The target was an anti-sigma factor antagonist from Micromonospora: MTQGEDDRFHVRLRVADDVAELRAVGEIDIATVGAFRAALWAAPARPVLRLDLSGVQVLSAAGVRALVAAHLRVRARGGELVVVDPDPVVARVLRATGLHRIIAVRHGDAPVEVTYRPLAACA

The starting antibody Fv, numbered sequentially along each chain, was: VH: EVQLVQSGAEVKKPGASVKVSCKASGYTFTSYRIHWVRQAPGQGLEWIGGIRPYSGYAYYRRKFQGRVTMTADTSTSTVYMELSSLRSEDTAVYYCARTLRPWNSFSRAFGYWGQGTLVTVSS VL: DVQVTQSPSSLSASVGDRVTITCRSSQSLEYTDGTNDLSWYLHKPGKAPQLLIYDASTRASGVPDRFSGSGSGTDFTLTISSLQPEDFATYYCLQEIFYPLTFGQGTKVEIK

In silico complex, binder last:
């Protein structure tokens, strides 16, 4: 079994009737963001796209832009993107960029309230 | 050789707290998650929560949220689980377990286990 | 939350018997690459649980080849091809995809 040159980033997709789940592990930066975007694009439309970031140790600006794009695309298709269990490093990035206020974030078993507001600096 | 050595048995009264330690050796402590699992008499295994020692990020099963705290001390390679407001139904053997694979990989199987700590809650 | 349900809750068997335990998940545990994040454990009173199978079918290091795991999606099976005296224990499956991580209720294998 190989994780390849892509040792730095891997993703798996699971699809059920009501949810598509992407699990990402490793680093999301300029070198790996292409694979991250491709996985987000390939996820089929479902009421919920769950994005498990619990194994992600780096989320760069490029990764943030990919996440914003995915959020908008999922909503345009009638779904909701939910980020699950981001490590504190990633959670700090989501907070610093304000994304935690527009993309639902869940931790463990507990629901997380989302306070929606427009992305003023998204573009 | 990976080893997880837990603190000794405890007897507590209802309403008290208990803090169980789990000292790890034989591997890079900060690379793996530690989970806690308990078994009450006559019952099955129950997952309590887990922690990523490097970041201190802990996640708990909802029924324990507010009563459990997991912490890690990287200088001693030790994880702690503290359970407060103890009740008789908290009487159980508590196990710490390390995942088979590092925190930034997909598998969450519990590959290595501590010897268990009996916590008895009686009036 | 994802529930996993084991069957049977208990069984009686003799040394040498073939034993089959099933685990059913309320949601699919299968990824599109064919992997299934389900593990099996053996637990004896007074001892720590022991990992037997991970990824539904991969034996952990040191586990005898009489233990095998199979299944995908929502239905999984642990098989002991020829039961040995040391195999009388309680067996648990664990779904390892969704927090909270959840164990099946257990299957006690007793000597007949």
């Amino acid at each position: 079994m190989t994780q390849g040159e892509d040792d730095r980033f891997h993703v798996r997709l699971r699809v059920a009737d009501d949810v598509a789940e992407l699990r990402a592990v490793g680093e999301i930066d300029i070198a790996t963001v292409g694979a991250f975007r491709a996985a987000l694009w390939a996820a089929p439309a479902r009421p919920v796209l769950r994005l498990d970031l619990s194994g992600v140790q780096v989320l760069s600006a490029a990764g943030v832009r990919a996440l914003v794009a995915a959020h908008l695309r999922v909503r345009a298709r009638g779904g909701e993107l939910v980020v699950v269990d981001p490590d504190p490093v990633v959670a700090r990035v989501l907070r610093a960029t304000g994304l935690h206020r527009i993309i639902a974030v869940r931790h463990g078993d507990a629901p997380v309230e989302v306070t929606y507001r427009p992305l003023a600096a998204c573009a | 050789e990976v080893q997880l050595v837990q603190s000794g048995a405890e007897v507590k009264k209802p309403g008290a707290s208990v803090k169980v330690s789990c000292k790890a050796s034989g591997y890079t402590f900060t690379s793996y998650r530690i989970h806690w699992v308990r078994q009450a008499p006559g019952q099955g295994l129950e997952w309590i929560g887990g922690i990523r020692p490097y970041s201190g990020y802990a996640y708990y099963r909802r029924k324990f949220q507010g009563r459990v705290t997991m912490t890690a001390d990287t200088s001693t390679s030790t994880v702690y689980m503290e359970l407060s407001s103890l009740r008789s139904e908290d009487t159980a053997v508590y196990y710490c377990a390390r995942t088979l694979r590092p925190w930034n990989s997909f598998s969450r199987a519990f590959g290595y286990w501590g010897q268990g700590t009996l916590v008895t809650v009686s009036s | 939350d994802v529930q996993v349900t084991q069957s049977p809750s208990s069984l009686s068997a003799s040394v040498g018997d073939r034993v089959t335990i099933t685990c059913r998940s309320s949601q699919s545990l299968e990824y599109t690459d064919g992997t299934n994040d389900l593990s099996w454990y053996l637990h004896k009173p007074g001892k720590a649980p022991q990992l037997l199978i991970y990824d539904a079918s991969t034996r952990a290091s040191g586990v005898p080849d009489r233990f095998s795991g199979s299944g995908s999606g929502t239905d999984f099976t642990l098989t002991i091809s020829s039961l040995q005296p040391e195999d009388f224990a309680t067996y648990y499956c664990l779904q390892e995809i969704f927090y909270p991580l959840t164990f099946g209720q257990g299957t006690k294998v007793e000597i007949k």

All structures and effects on binding described here were computed predictions rather than laboratory measurements.

## Design 1: heavy-chain 103

Changing heavy-chain W to I at position 103 gave a variant to drop, predicted to bind worse than the starting design. In CDR-H3, tryptophan had rested against target loop residues G55, V56 and Q57, whereas isoleucine only grazed S54 and G55. Heavy-chain R33 also lost its hydrogen bond to the target S54 backbone. In this setting, the smaller side chain probably gave up surface with too little in return.

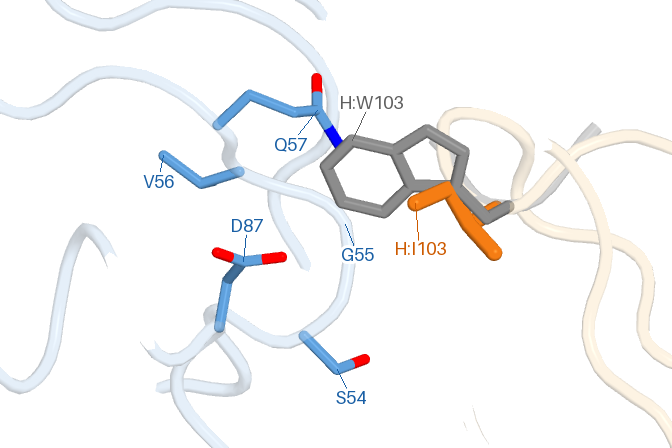
Heavy-chain W (gray) to I (orange) at position 103, with target S54, G55, V56 and Q57 in blue. In every panel, a dashed line is a polar contact in that particular model; the text follows the consensus of the predictions, so the two can differ.

## Design 2: heavy-chain 57 and 104, light-chain 35

Swapping heavy-chain Y to K at position 57 and N to Y at position 104, plus light-chain T to G at position 35, left a far weaker predicted binder than the start. The original residues had all made hydrogen bonds: heavy-chain Y57 to target D85 and H107, heavy-chain N104 to target Q57, and light-chain T35 to target R12. The variant could not be placed reliably, so its contacts were unknown.

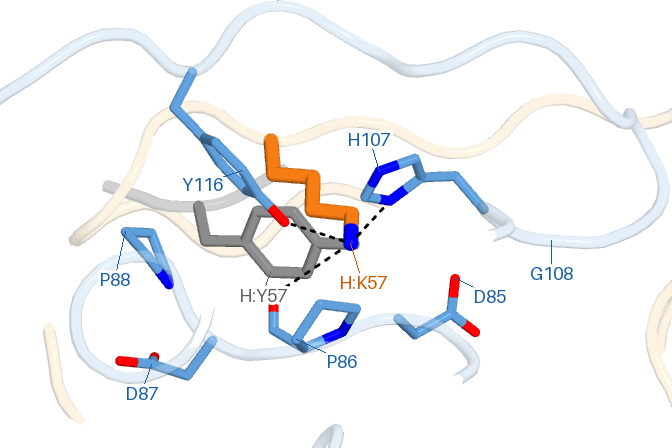
Heavy-chain Y to K at position 57, with target D85, P88 and H107.

## Design 3: heavy-chain 52

Heavy-chain R to K at position 52 was favorable for predicted binding, and this design became the current lead. The CDR-H2 lysine kept arginine's salt bridge to target D87 and added a hydrogen bond to the target S54 backbone. Its compact charged tip may have fitted better between the two loops.

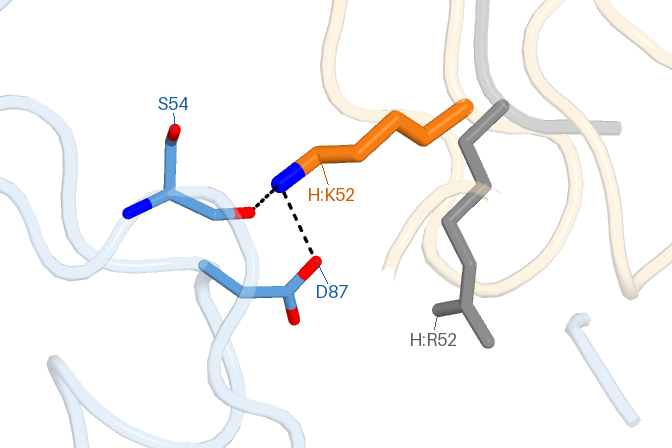
Heavy-chain R to K at position 52, with target S54 and D87.

## Design 4: light-chain 99

Once light-chain Y to K at position 99 was introduced, the antibody was predicted to bind about as before, so the current lead stayed. The CDR-L3 tyrosine had only brushed target D85 and D109. Lysine lay against both and formed a salt bridge with D85, but those contacts brought no clear benefit here.

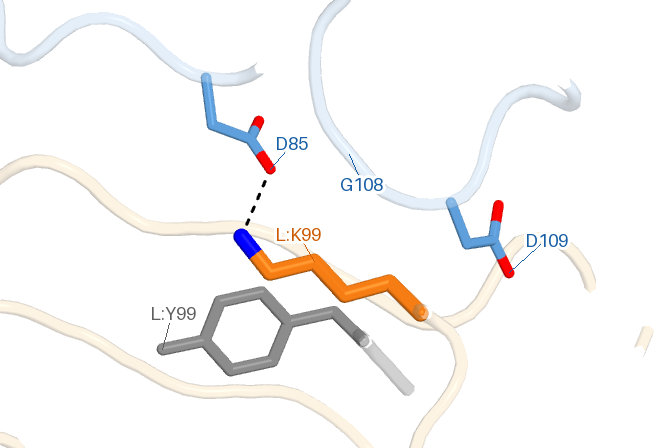
Light-chain Y to K at position 99, with target D85 and D109.

## Design 5: heavy-chain 106

With heavy-chain F to P at position 106, predicted binding ranked far below that of the current lead. This CDR-H3 phenylalanine had covered target H10, V11, R12, R23 and V25 on the strand surface, while its backbone hydrogen-bonded to R23. No dependable arrangement emerged for the variant. Losing the ring or constraining the backbone may have unsettled this version of the interface.

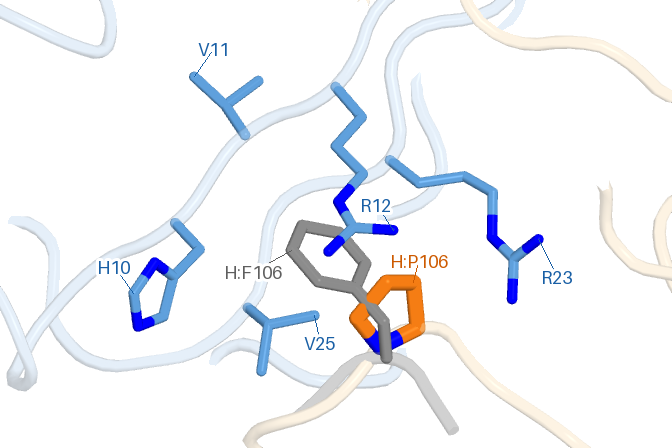
Heavy-chain F to P at position 106, with target H10, R12, R23 and V25.

## Design 6: heavy-chain 54 and 106, light-chain 97

The variant combining heavy-chain Y to V at position 54, heavy-chain F to I at position 106 and light-chain I to E at position 97 was a discard, with far worse predicted binding. Heavy-chain Y54 had skimmed target Q57 and D87, and light-chain I97 had just reached target R14. Replacing the much more engaged heavy-chain F106 was a plausible cause, but the complex was too uncertain to tell.

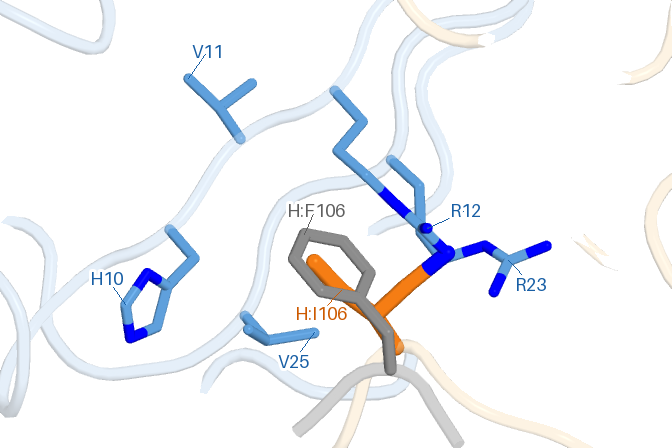
Heavy-chain F to I at position 106, with target H10, R12, R23 and V25.

## Design 7: heavy-chain 55, 103 and 104

Substituting heavy-chain S to Y at position 55, W to S at position 103 and N to G at position 104 produced a much weaker predicted binder. Heavy-chain S55 had hydrogen-bonded to target D87 and sat against P88, while the two CDR-H3 residues had held the target's G55 to Q57 loop. Crowding in CDR-H2 or a floppier CDR-H3 could have contributed, though there was no trustworthy structure to check.

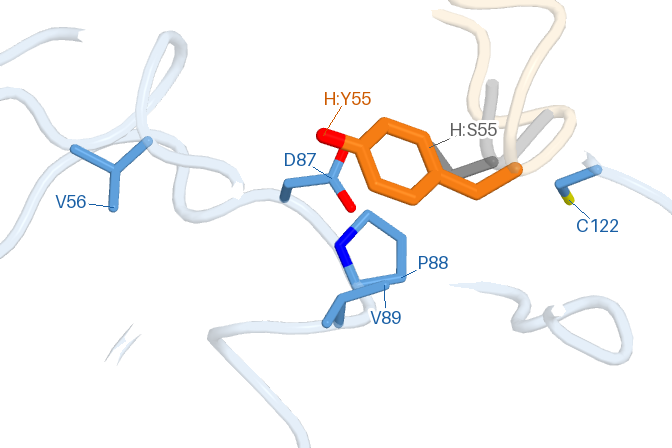
Heavy-chain S to Y at position 55, overlaid on the earlier design's pose, with target D87, P88 and V89.

## Design 8: heavy-chain 54, light-chain 35 and 100

Heavy-chain Y to L at position 54, with light-chain T to D at position 35 and P to H at position 100, was unfavorable for modelled binding. In CDR-L1, aspartate replaced threonine's hydrogen bond to target R12 with a salt bridge. However, histidine lost proline's contact with target D109, and leucine found no consistent partner. The antibody shifted, and heavy-chain N104 lost its hydrogen bond to target Q57. Together, these losses apparently outweighed the gains.

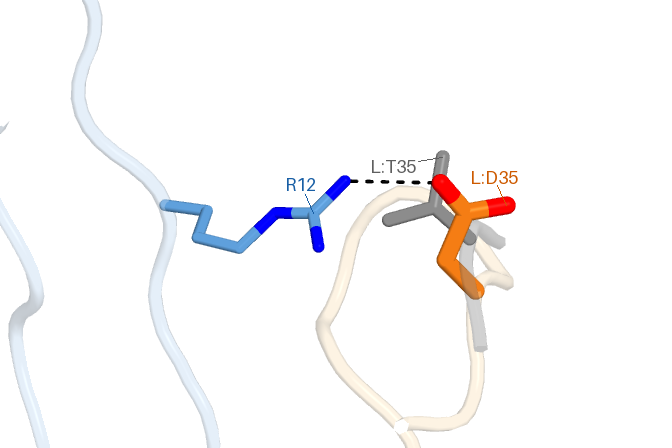
Light-chain T to D at position 35, with target R12.

## Design 9: heavy-chain 54

After heavy-chain Y to N at position 54, the antibody was predicted to bind more loosely than the current lead. Asparagine did not maintain tyrosine's faint contacts with target Q57 and D87. Heavy-chain S55 also lost its hydrogen bond to target D87, and heavy-chain W103 came away from target V56. This suggested that the ring helped position other residues.

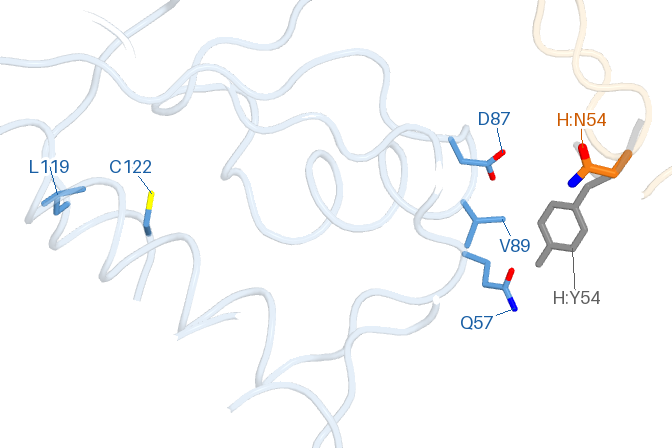
Heavy-chain Y to N at position 54, with target Q57, D87 and V89.

## Design 10: heavy-chain 57 and 105, light-chain 28

With heavy-chain Y to R at position 57 and S to A at position 105, plus light-chain S to F at position 28, the design fell below the current lead in predicted binding. Arginine kept the hydrogen bond to target H107 but lost tyrosine's contacts with D85 and P88. Alanine, like serine, hardly met target R23 and V25. The binding orientation moved, and light-chain position 28 traded a backbone hydrogen bond to target R14 for packing against Y116, R117 and P118. No single substitution could be blamed.

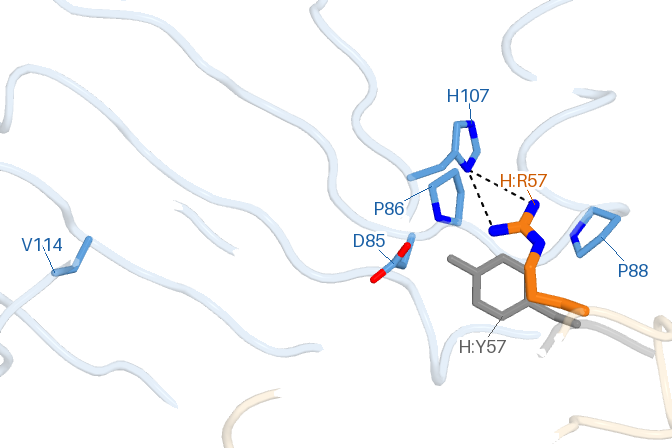
Heavy-chain Y to R at position 57, with target D85, P88 and H107.

## Design 11: heavy-chain 103 and 106, light-chain 98

The variant combining heavy-chain W to I at position 103, heavy-chain F to P at position 106 and light-chain F to E at position 98 was a keeper, with better predicted binding. All three joined heavy-chain K52 in the current lead.

In CDR-L3, phenylalanine had lain against target R14 and E21, whereas glutamate formed a salt bridge with R14. Isoleucine retained contact with target Q57, and proline sat against target H10 and R12, preserving the backbone hydrogen bond to R23. As the antibody repositioned, heavy-chain K52 gained a hydrogen bond to target Q57, while heavy-chain R108 lost its salt bridge to target D52.

Both heavy-chain substitutions had hurt individually. The new charge pair may have supported an orientation that suited the smaller residues, but the glutamate was never tried alone, so the credit belonged to the combination.

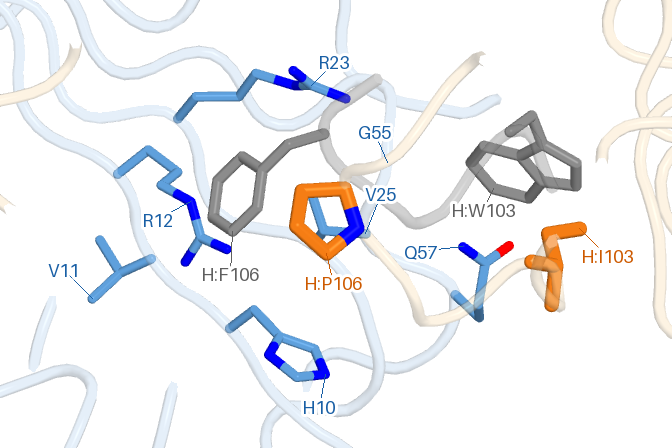
Heavy-chain F to P at position 106 and W to I at position 103, with target H10, R12, R23 and Q57.

## Design 12: light-chain 99

Swapping light-chain Y to K at position 99 in the current lead yielded a stronger predicted binder, and the substitution was carried forward. Tyrosine had by now no stable target contact, whereas lysine formed a salt bridge with target D85. Heavy-chain P106 also gained contact with target V25. The same salt bridge had brought no gain in design 4, so its value probably depended on the shifted interface.

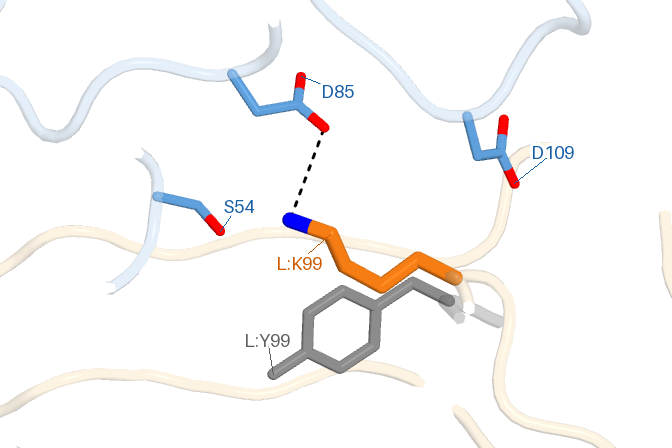
Light-chain Y to K at position 99, with target S54, D85 and D109.

## Design 13: heavy-chain 108, light-chain 28 and 32

Heavy-chain R to N at position 108, with light-chain S to P at position 28 and T to V at position 32, was strongly unfavorable for computed binding. The CDR-H3 arginine had leaned on target R23 despite their like charges, and asparagine lost that contact. Valine kept the backbone pairing with target L13 but, lacking threonine's hydroxyl, lost the side-chain hydrogen bond. Proline, like serine, only grazed target R14. Heavy-chain P106 also switched its backbone hydrogen bond from target R23 to R12. Any of the lost contacts could have mattered.

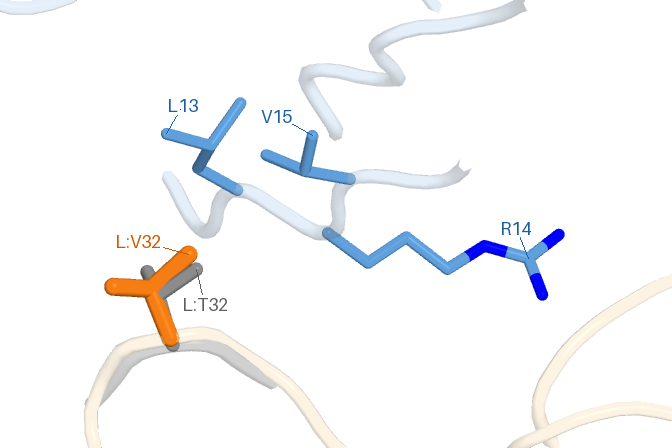
Light-chain T to V at position 32, with target L13, R14 and V15.

## Design 14: heavy-chain 104 and 108, light-chain 35

Once heavy-chain N to Y at position 104, heavy-chain R to Y at position 108 and light-chain T to E at position 35 were introduced, the antibody was expected to bind far more loosely than the current lead. Heavy-chain Y104 still met target G26 but lost asparagine's contact with R8 and hydrogen bond to Q57. Heavy-chain Y108 scarcely reached target R23. Glutamate replaced threonine's hydrogen bond to target R12 with a salt bridge, which did not rescue the combination.

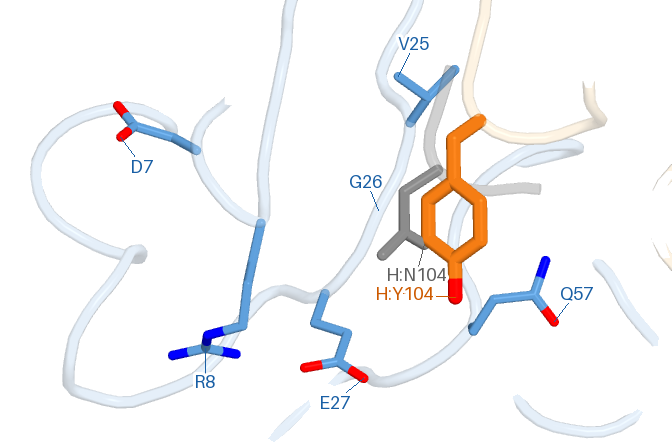
Heavy-chain N to Y at position 104, with target R8, G26 and Q57.

## What the predictions favored

Design 12 was the best overall, with far better predicted binding than the start. It carried heavy-chain K52, I103 and P106 and light-chain E98 and K99: VH: EVQLVQSGAEVKKPGASVKVSCKASGYTFTSYRIHWVRQAPGQGLEWIGGIKPYSGYAYYRRKFQGRVTMTADTSTSTVYMELSSLRSEDTAVYYCARTLRPINSPSRAFGYWGQGTLVTVSS VL: DVQVTQSPSSLSASVGDRVTITCRSSQSLEYTDGTNDLSWYLHKPGKAPQLLIYDASTRASGVPDRFSGSGSGTDFTLTISSLQPEDFATYYCLQEIEKPLTFGQGTKVEIK

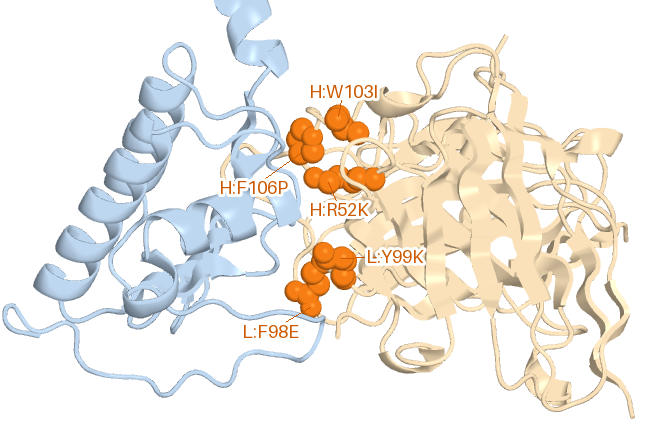
The final complex, with the target pale blue, the antibody pale orange and the substituted side chains as orange spheres.

The predictions favored complementary charges on two target patches. The basic strands took acidic partners, with light-chain D33, D37 and E98 pairing with target R12, R23 and R14, respectively. The acidic loop took lysines, with light-chain K99 at target D85 and heavy-chain K52 at target D87.

Around those pairs, they favored aromatic packing from heavy-chain Y54 and Y57 and light-chain Y31, and small hydrogen-bonding side chains at heavy-chain S55 and N104 and light-chain T32 and T35. Compact, nonpolar heavy-chain I103 and P106 were favored when introduced together with light-chain E98.

The predictions argued against making either of those CDR-H3 substitutions alone, or removing the heavy-chain Y54 ring. Designs replacing heavy-chain Y57, N104 or R108, or light-chain T35, also consistently lost ground, even with a new salt bridge to target R12, although those substitutions were only tried in combinations.